Engineer: A phenylalanine on one of the target's helices meets both helices of this 81-residue minibinder. The target is a CRAL/TRIO N-terminal domain-containing protein from mosquitoes (Culicidae).

Target sequence: MPNIRPLSAELAKKAADELFEKPERLDEDLAALRTWLSKCPHIKARTDDQFLMMFLRGSKHSLERAKEKLDMYYAIRTAAPELMRNRDPEEAKSTELIKLGSAIPLPNTVTPDGPRIILIRPGTYDPTKYTIQEVFRYNTMMADIMMKEDDNLIVAGQVMQ

Starting binder: GFEGKTPKEVYALFFKPIREIIAQESKVLAKYKKAKAEDKGGDKAKEIEELTEQLRELHKRFAPVNSGYVTFTNLLNKLSQ

The predicted pose of the binder on its target:
Amino acid sequence: MPNIRPLSAELAKKAADELFEKPERLDEDLAALRTWLSKCPHIKARTDDQFLMMFLRGSKHSLERAKEKLDMYYAIRTAAPELMRNRDPEEAKSTELIKLGSAIPLPNTVTPDGPRIILIRPGTYDPTKYTIQEVFRYNTMMADIMMKEDDNLIVAGQVMQ
Amino acid sequence: GFEGKTPKEVYALFFKPIREIIAQESKVLAKYKKAKAEDKGGDKAKEIEELTEQLRELHKRFAPVNSGYVTFTNLLNKLSQ
Repeated sequence: MPNIRPLSAELAKKAADELFEKPERLDEDLAALRTWLSKCPHIKARTDDQFLMMFLRGSKHSLERAKEKLDMYYAIRTAAPELMRNRDPEEAKSTELIKLGSAIPLPNTVTPDGPRIILIRPGTYDPTKYTIQEVFRYNTMMADIMMKEDDNLIVAGQVMQ
Repeated sequence: GFEGKTPKEVYALFFKPIREIIAQESKVLAKYKKAKAEDKGGDKAKEIEELTEQLRELHKRFAPVNSGYVTFTNLLNKLSQ
């Protein structure tokens, strides 16, 4: 049995019906991803079950597509670290951007198995005080956190408002 | 979509245009900072406002709040097609 956050009953049904998730296959599929990663010496990859499950769910449990997503995840962080690398969330500009609320994941979904709603509030920040790179980096950090922590986002997707 | 593309191809298609917009912003921001530093009793006020509007336009065109959060998550999800 994988060491992962259990899905709610509603999300588990959606994962089974729409992502073709089969609990009896999870350990085998996670092991296949780990074996593939071990053959990629240039990737210093996370291998915890919760992290790898994000890629299986995002690929509808296609191993080949999960490998493609893993390759993409690390390639973009290597190729564009100034845009994709996590920053200290206590950095003063990150704290200011959080308080301005330029992108807000709403705590509730319309239905229990529904997508995460992200409220976008353009124009809440002063473009003379925050560069495009700073705003982009902050939001890739938020996306990275949400992808790891939000089961509605991974299973049901997201909607921008 | 980005299906079937190598990470290097996705970088060129997606991140290179982002870096070009950042470079454009850097030039406008340098002019803005110079105008602010040289402003005497508001004599640079019109230039400062014009440069501020150029910065607003670059931010609006690129939409870095939306692009940073949504495009990255959608990029990974679209590989499932």

Analyst: That is the target's Phe136. Every structure and binding effect here is computed, not measured. Mutations are always in the binder, and the residues they touch are the target's. Each step is compared with the parent sequence, the best design so far.

Engineer: Gly68 grazes Phe136, while Phe72 rests on Tyr73, Arg77 and Met84. Are glycine 68 to asparagine and phenylalanine 72 to threonine likely to make the binder stickier?

Analyst: No, likely unchanged, so the parent stays. Neither new residue holds a contact, but the binder's Tyr69 reaches Met84, perhaps compensating.

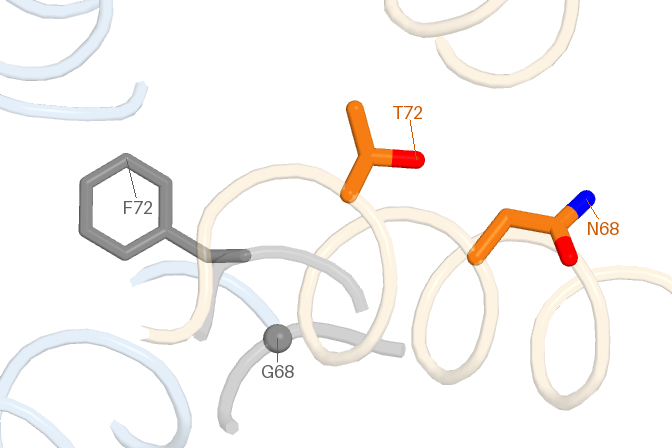
Glycine 68 to asparagine and phenylalanine 72 to threonine, with no target residue near enough to draw; close-ups show old side chains gray, new ones orange and target residues blue. These views use one predicted model apiece and draw its polar contacts as dashes; the text counts only contacts that most of the models share.

Engineer: Ile21 brushes Ile132, and Thr52 touches Thr128. Would isoleucine 21 to leucine and threonine 52 to asparagine help or hurt?

Analyst: Help, by prediction, and both carry forward. Their own contacts stay the same and don't explain the gain, though the binder's Asn66 adds a hydrogen bond to Asn139.

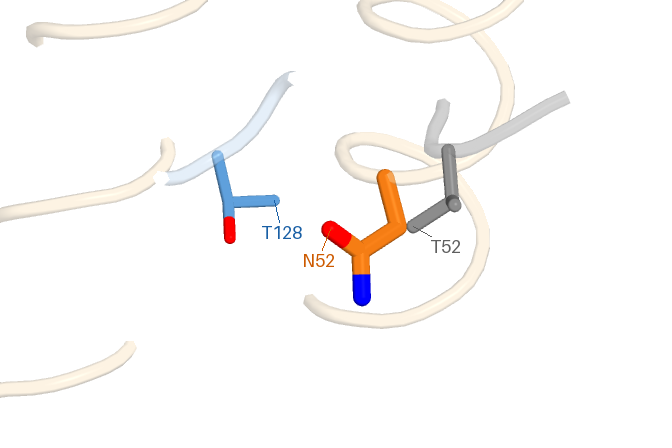
Threonine 52 to asparagine, with target Thr128.

Engineer: Glu25 touches Thr131 and hydrogen-bonds to Ile132's backbone; Val70 skims Ala143 and Met160. Is the binder improved by glutamate 25 to tryptophan and valine 70 to leucine?

Analyst: It appears not; predicted binding worsens sharply. Trp25 bonds to Pro127's backbone instead, and Leu70 meets Asn139 and Thr140. The binder's Phe15 loses Phe136, so the added bulk may disturb nearby packing.

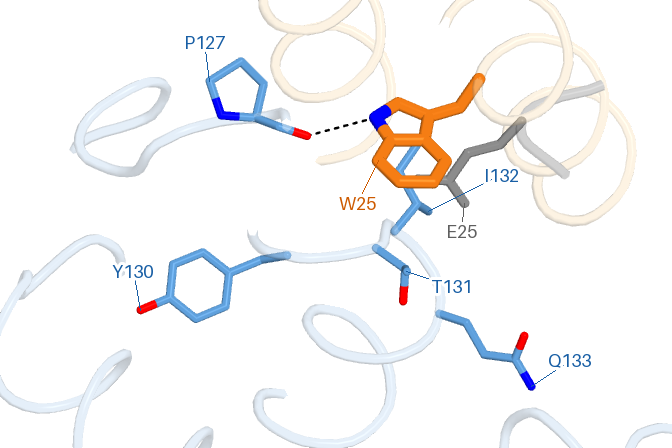
Glutamate 25 to tryptophan, with target Pro127, Tyr130, Thr131 and Ile132.

Engineer: His59 hydrogen-bonds to Tyr125 and touches Pro127, Thr131 and Ile132; Asn66 contacts Phe136 and Asn139. What's the outcome of histidine 59 to leucine and asparagine 66 to tyrosine?

Analyst: A predicted reduction, with a shifted pose. Tyr66 adds Ser102 and Ala103, but Leu59 touches only Gly123 and Tyr125. Losing histidine's hydrogen bond may contribute.

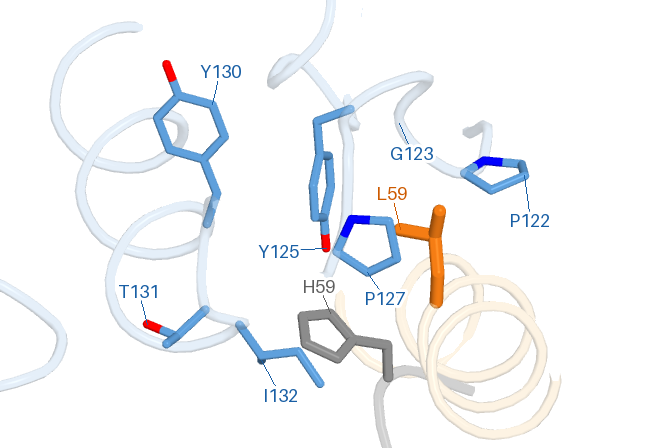
Histidine 59 to leucine, with target Gly123, Tyr125 and Pro127.

Engineer: Phe15 nestles among Ile76, Ala80, Leu83, Met84 and Phe136. Will the target be bound less tightly after phenylalanine 15 to glutamate, plus histidine 59 to leucine, which replaces Tyr125's partner?

Analyst: Yes, far less tightly, in the model. Glu15 only grazes that patch, and Leu59 again lacks the hydrogen bond. A charge probably suits such greasy surroundings poorly.

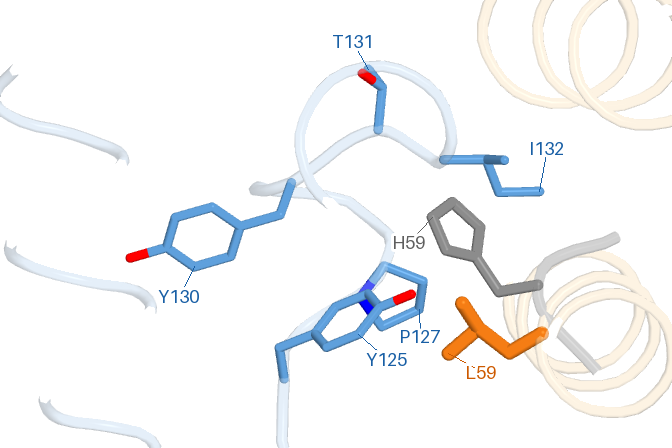
Histidine 59 to leucine, with target Tyr125, Pro127 and Ile132.

Engineer: Asn74 has no stable partner, and Leu79, in a loop, skims Leu19, Val155 and Ala156. Do asparagine 74 to phenylalanine and leucine 79 to glutamate reduce affinity?

Analyst: No, they raise predicted affinity, and both join the parent sequence. The pose shifts. Phe74 settles among Ile118, Ala143, Met146, Met147, Leu153, Gln158 and Met160. Glu79 forms salt bridges with Arg65 and Lys69, and a backbone hydrogen bond with Gly58. Filling a hydrophobic pocket and pairing charges could both contribute.

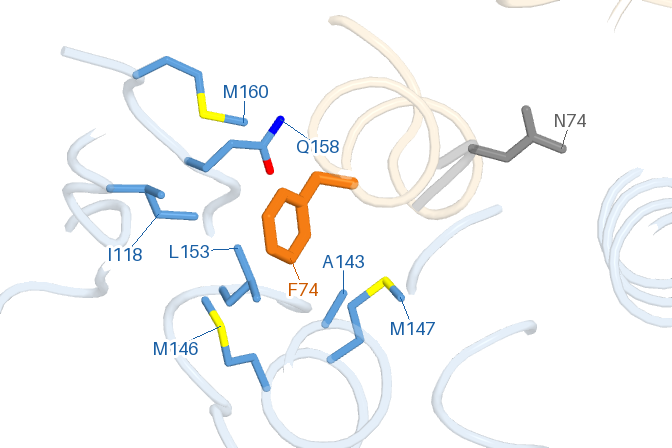
Asparagine 74 to phenylalanine, with target Ile118, Met146, Met147 and Leu153.

Engineer: Phe62 lies against Ile132, Val135 and Phe136; Asn66 now hydrogen-bonds to Ser102. Are phenylalanine 62 to tyrosine and asparagine 66 to glutamine likely to make it stickier?

Analyst: No, likely much less sticky. Tyr62 keeps its packing and bonds to Phe136's backbone, but Gln66 retains only Asn139, and the binder's Glu79 loses Gly58. The new bond may cost better contacts elsewhere.

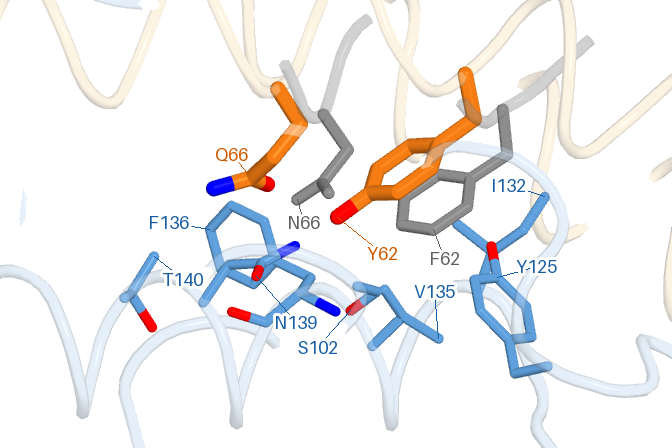
Phenylalanine 62 to tyrosine and asparagine 66 to glutamine, with target Ser102, Phe136 and Asn139.

Engineer: Lys78 touches Gly157. Would lysine 78 to arginine help or hurt, alongside phenylalanine 62 to tyrosine at the Phe136 contact?

Analyst: Hurt, the model says. Arg78 merely brushes Gly58 and Lys60. Tyr62 bonds to Phe136 and Asn139, while the binder's Asn66 loses Ser102 and Phe136, perhaps crowded by the hydroxyl.

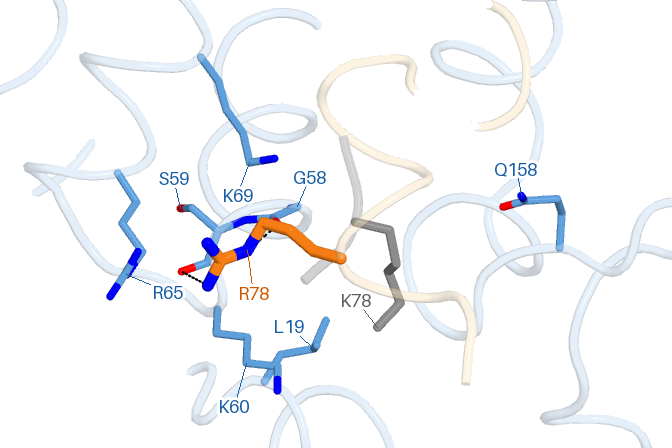
Lysine 78 to arginine, with target Gly58 and Lys60.

Engineer: Leu76 touches Met72, and its backbone bonds to Lys69. Is the binder improved by leucine 76 to valine with phenylalanine 62 to tyrosine?

Analyst: It appears not; computed binding falls steeply. The pose shifts, Val76 meets Met147 instead, and the Ser102 bond disappears again. Shorter, branched valine may fit this helical position poorly.

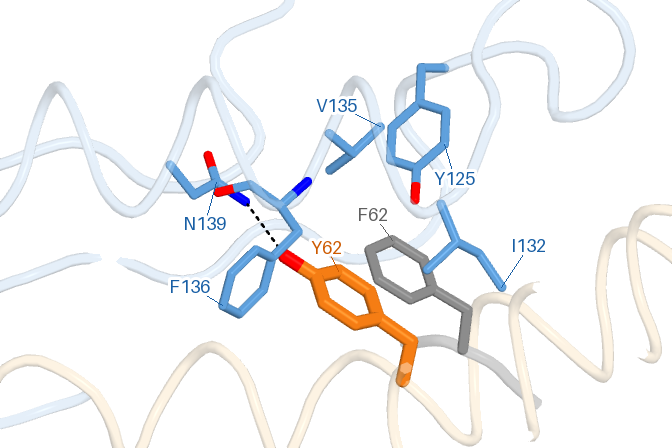
Phenylalanine 62 to tyrosine, with target Val135, Phe136 and Asn139.

Engineer: Thr71 lightly contacts Ile120 and Met160. What comes of threonine 71 to serine with phenylalanine 62 to tyrosine?

Analyst: A predicted reduction. Ser71 grazes only Met160, and Tyr62's bonds again accompany loss of the Ser102 bond. That repetition implicates tyrosine, though it never appears alone.

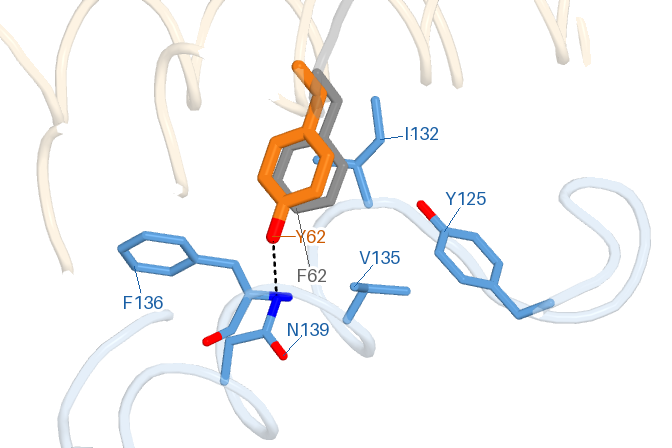
Phenylalanine 62 to tyrosine, with target Ile132, Phe136 and Asn139.

Engineer: Asn66 holds Ser102, and Lys78 touches Gly157. Will the target be bound less tightly after asparagine 66 to glutamine and lysine 78 to arginine?

Analyst: No, about equally tightly by prediction, so the parent stays. Gln66 gives up Ser102, while Arg78 bonds to the backbones of Ile154 and Val155. Either these offset each other or neither matters much, so the Ser102 bond seems dispensable.

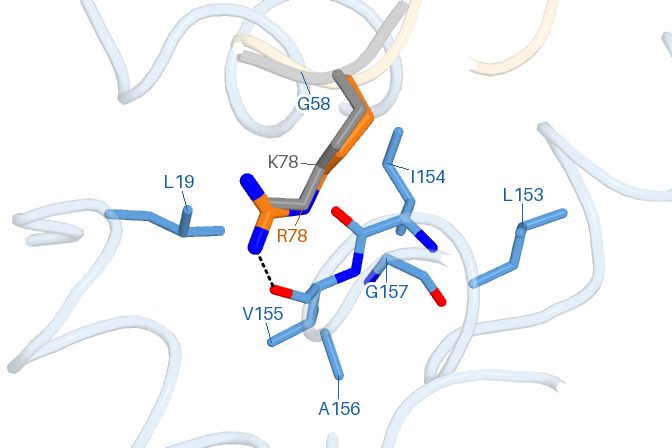
Lysine 78 to arginine, with target Ile154, Val155 and Gly157.

Engineer: Phe74 fills the pocket around Met147. Does phenylalanine 74 to asparagine, with phenylalanine 62 to tyrosine beside Phe136, reduce affinity?

Analyst: Yes, it reduces predicted affinity. Asn74 only skims Met147 and Leu153, and Tyr62 makes its usual bonds. The emptied pocket is a plausible cause, but so is the tyrosine.

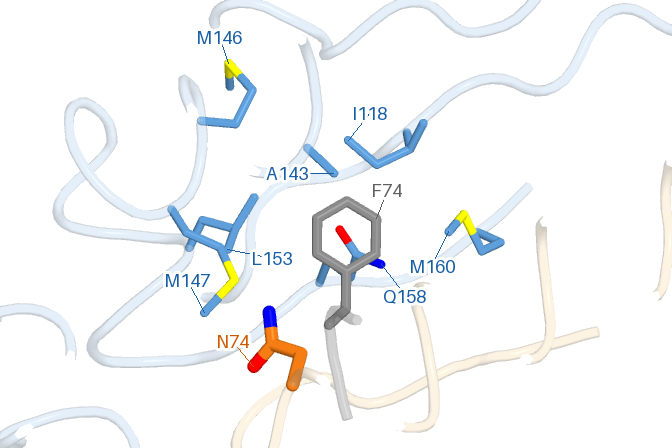
Phenylalanine 74 to asparagine, with target Ile118, Met147 and Leu153.

Engineer: Glu25 bonds to Ile132's backbone. Is glutamate 25 to tyrosine, with lysine 78 to arginine beside Gly157, likely to make it stickier?

Analyst: No, likely less sticky. Tyr25 bonds to the backbones of Pro127 and Tyr130 instead, and Arg78 to Val155's. Arginine was tolerated in one earlier pairing, so I suspect the loss of glutamate, whose charge suits backbone amides at a helix's start.

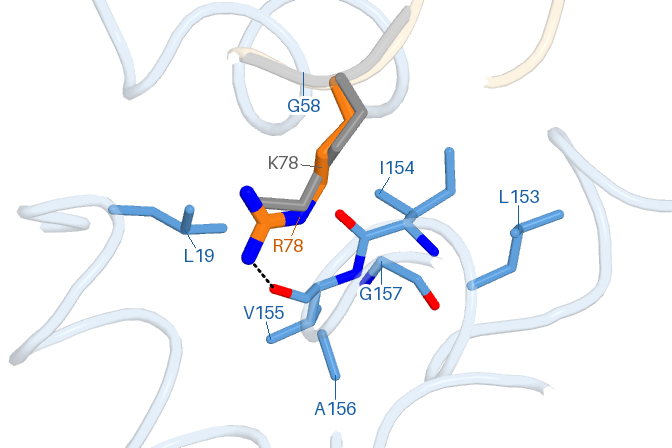
Lysine 78 to arginine, with target Val155, Ala156 and Gly157.

Engineer: Ser67 brushes Ser102, Ile120 and Arg121. Would serine 67 to glutamate help or hurt, with phenylalanine 74 to asparagine in the pocket?

Analyst: Hurt, as modelled. Glu67 only grazes Ile120. Asn74 hydrogen-bonds to Gln158, which probably cannot replace a buried ring.

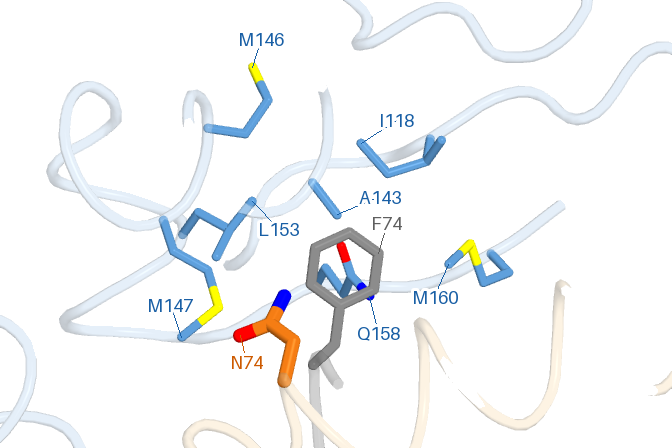
Phenylalanine 74 to asparagine, with target Met147, Gln158 and Met160.

Engineer: Phe15 occupies the Leu83 patch, and Glu25 holds Ile132. Is the binder improved by phenylalanine 15 to tyrosine and glutamate 25 to tryptophan?

Analyst: It appears not; predicted binding is far weaker. Tyr15 keeps its packing and bonds to Ile76's backbone, but the binder's Arg19 loses its bond to Ala79. Trp25 again lacks the Ile132 bond. Either mutation could be responsible.

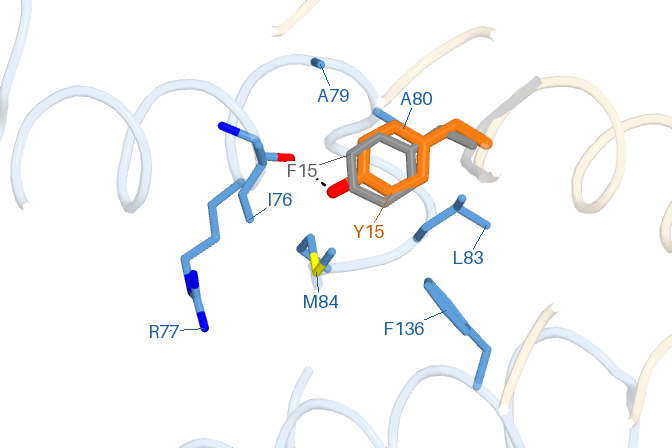
Phenylalanine 15 to tyrosine, with target Ile76, Leu83, Met84 and Phe136.

Engineer: Leu76 contacts Met72 and Lys69; Asn77 touches Met147. What's the outcome of leucine 76 to aspartate and asparagine 77 to glutamate?

Analyst: A predicted reduction. Asp76 forms a salt bridge with Arg65, but Glu77 finds no lasting partner, the pose shifts, and the binder's first helix loses several hydrophobic contacts. The charge pair apparently cannot repay that.

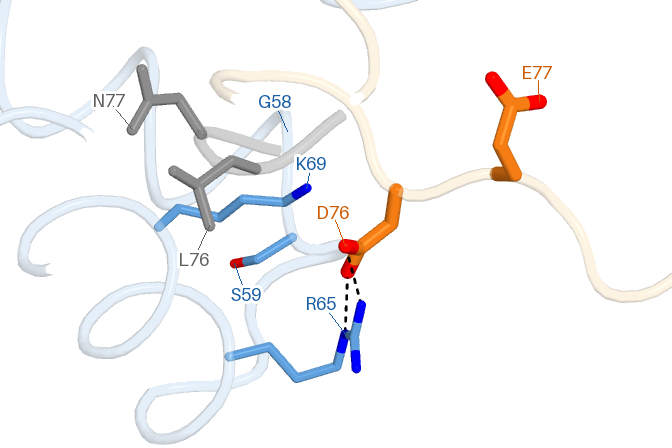
Leucine 76 to aspartate and asparagine 77 to glutamate, with target Arg65 and Lys69.

Engineer: Which design comes out best, and what does this target want?

Analyst: The one carrying Leu21, Asn52, Phe74 and Glu79. It is predicted to bind far better than the start, with a confidently modelled interface.

Final binder: GFEGKTPKEVYALFFKPIRELIAQESKVLAKYKKAKAEDKGGDKAKEIEELNEQLRELHKRFAPVNSGYVTFTFLLNKESQ

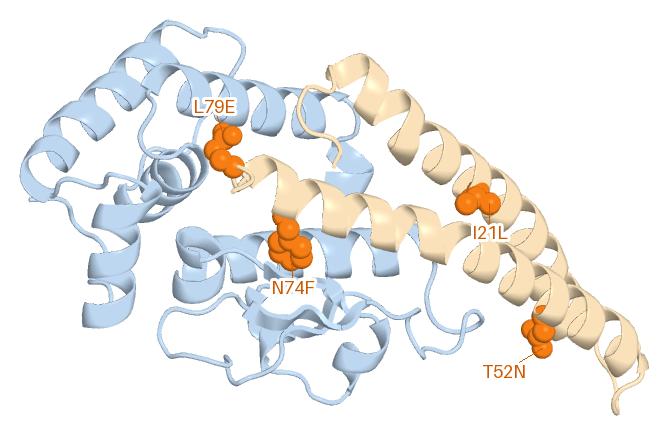
The final complex, target pale blue and binder pale orange, with side chains that differ from the start as orange spheres.

Analyst: The predictions favor phenylalanines at binder positions 15, 62 and 74, against the target's Leu83 patch, Phe136 and Met147 pocket respectively, plus leucine at 76 against Met72. They also favor well-placed polar partners: Glu25 for Ile132's backbone, His59 for Tyr125, and Glu79 for Arg65 and Lys69. The binder's Arg19 keeps its salt bridge to Glu82.

Mutations came in pairs, so individual credit is inferred. Still, the predictions argue against aromatics at 25, leucine at 59, tyrosine at 62, glutamate or tyrosine at 15, asparagine at 74, and valine or aspartate at 76. Against this target, they favor keeping hydrophobic surfaces covered over trading that packing for another hydrogen bond or salt bridge.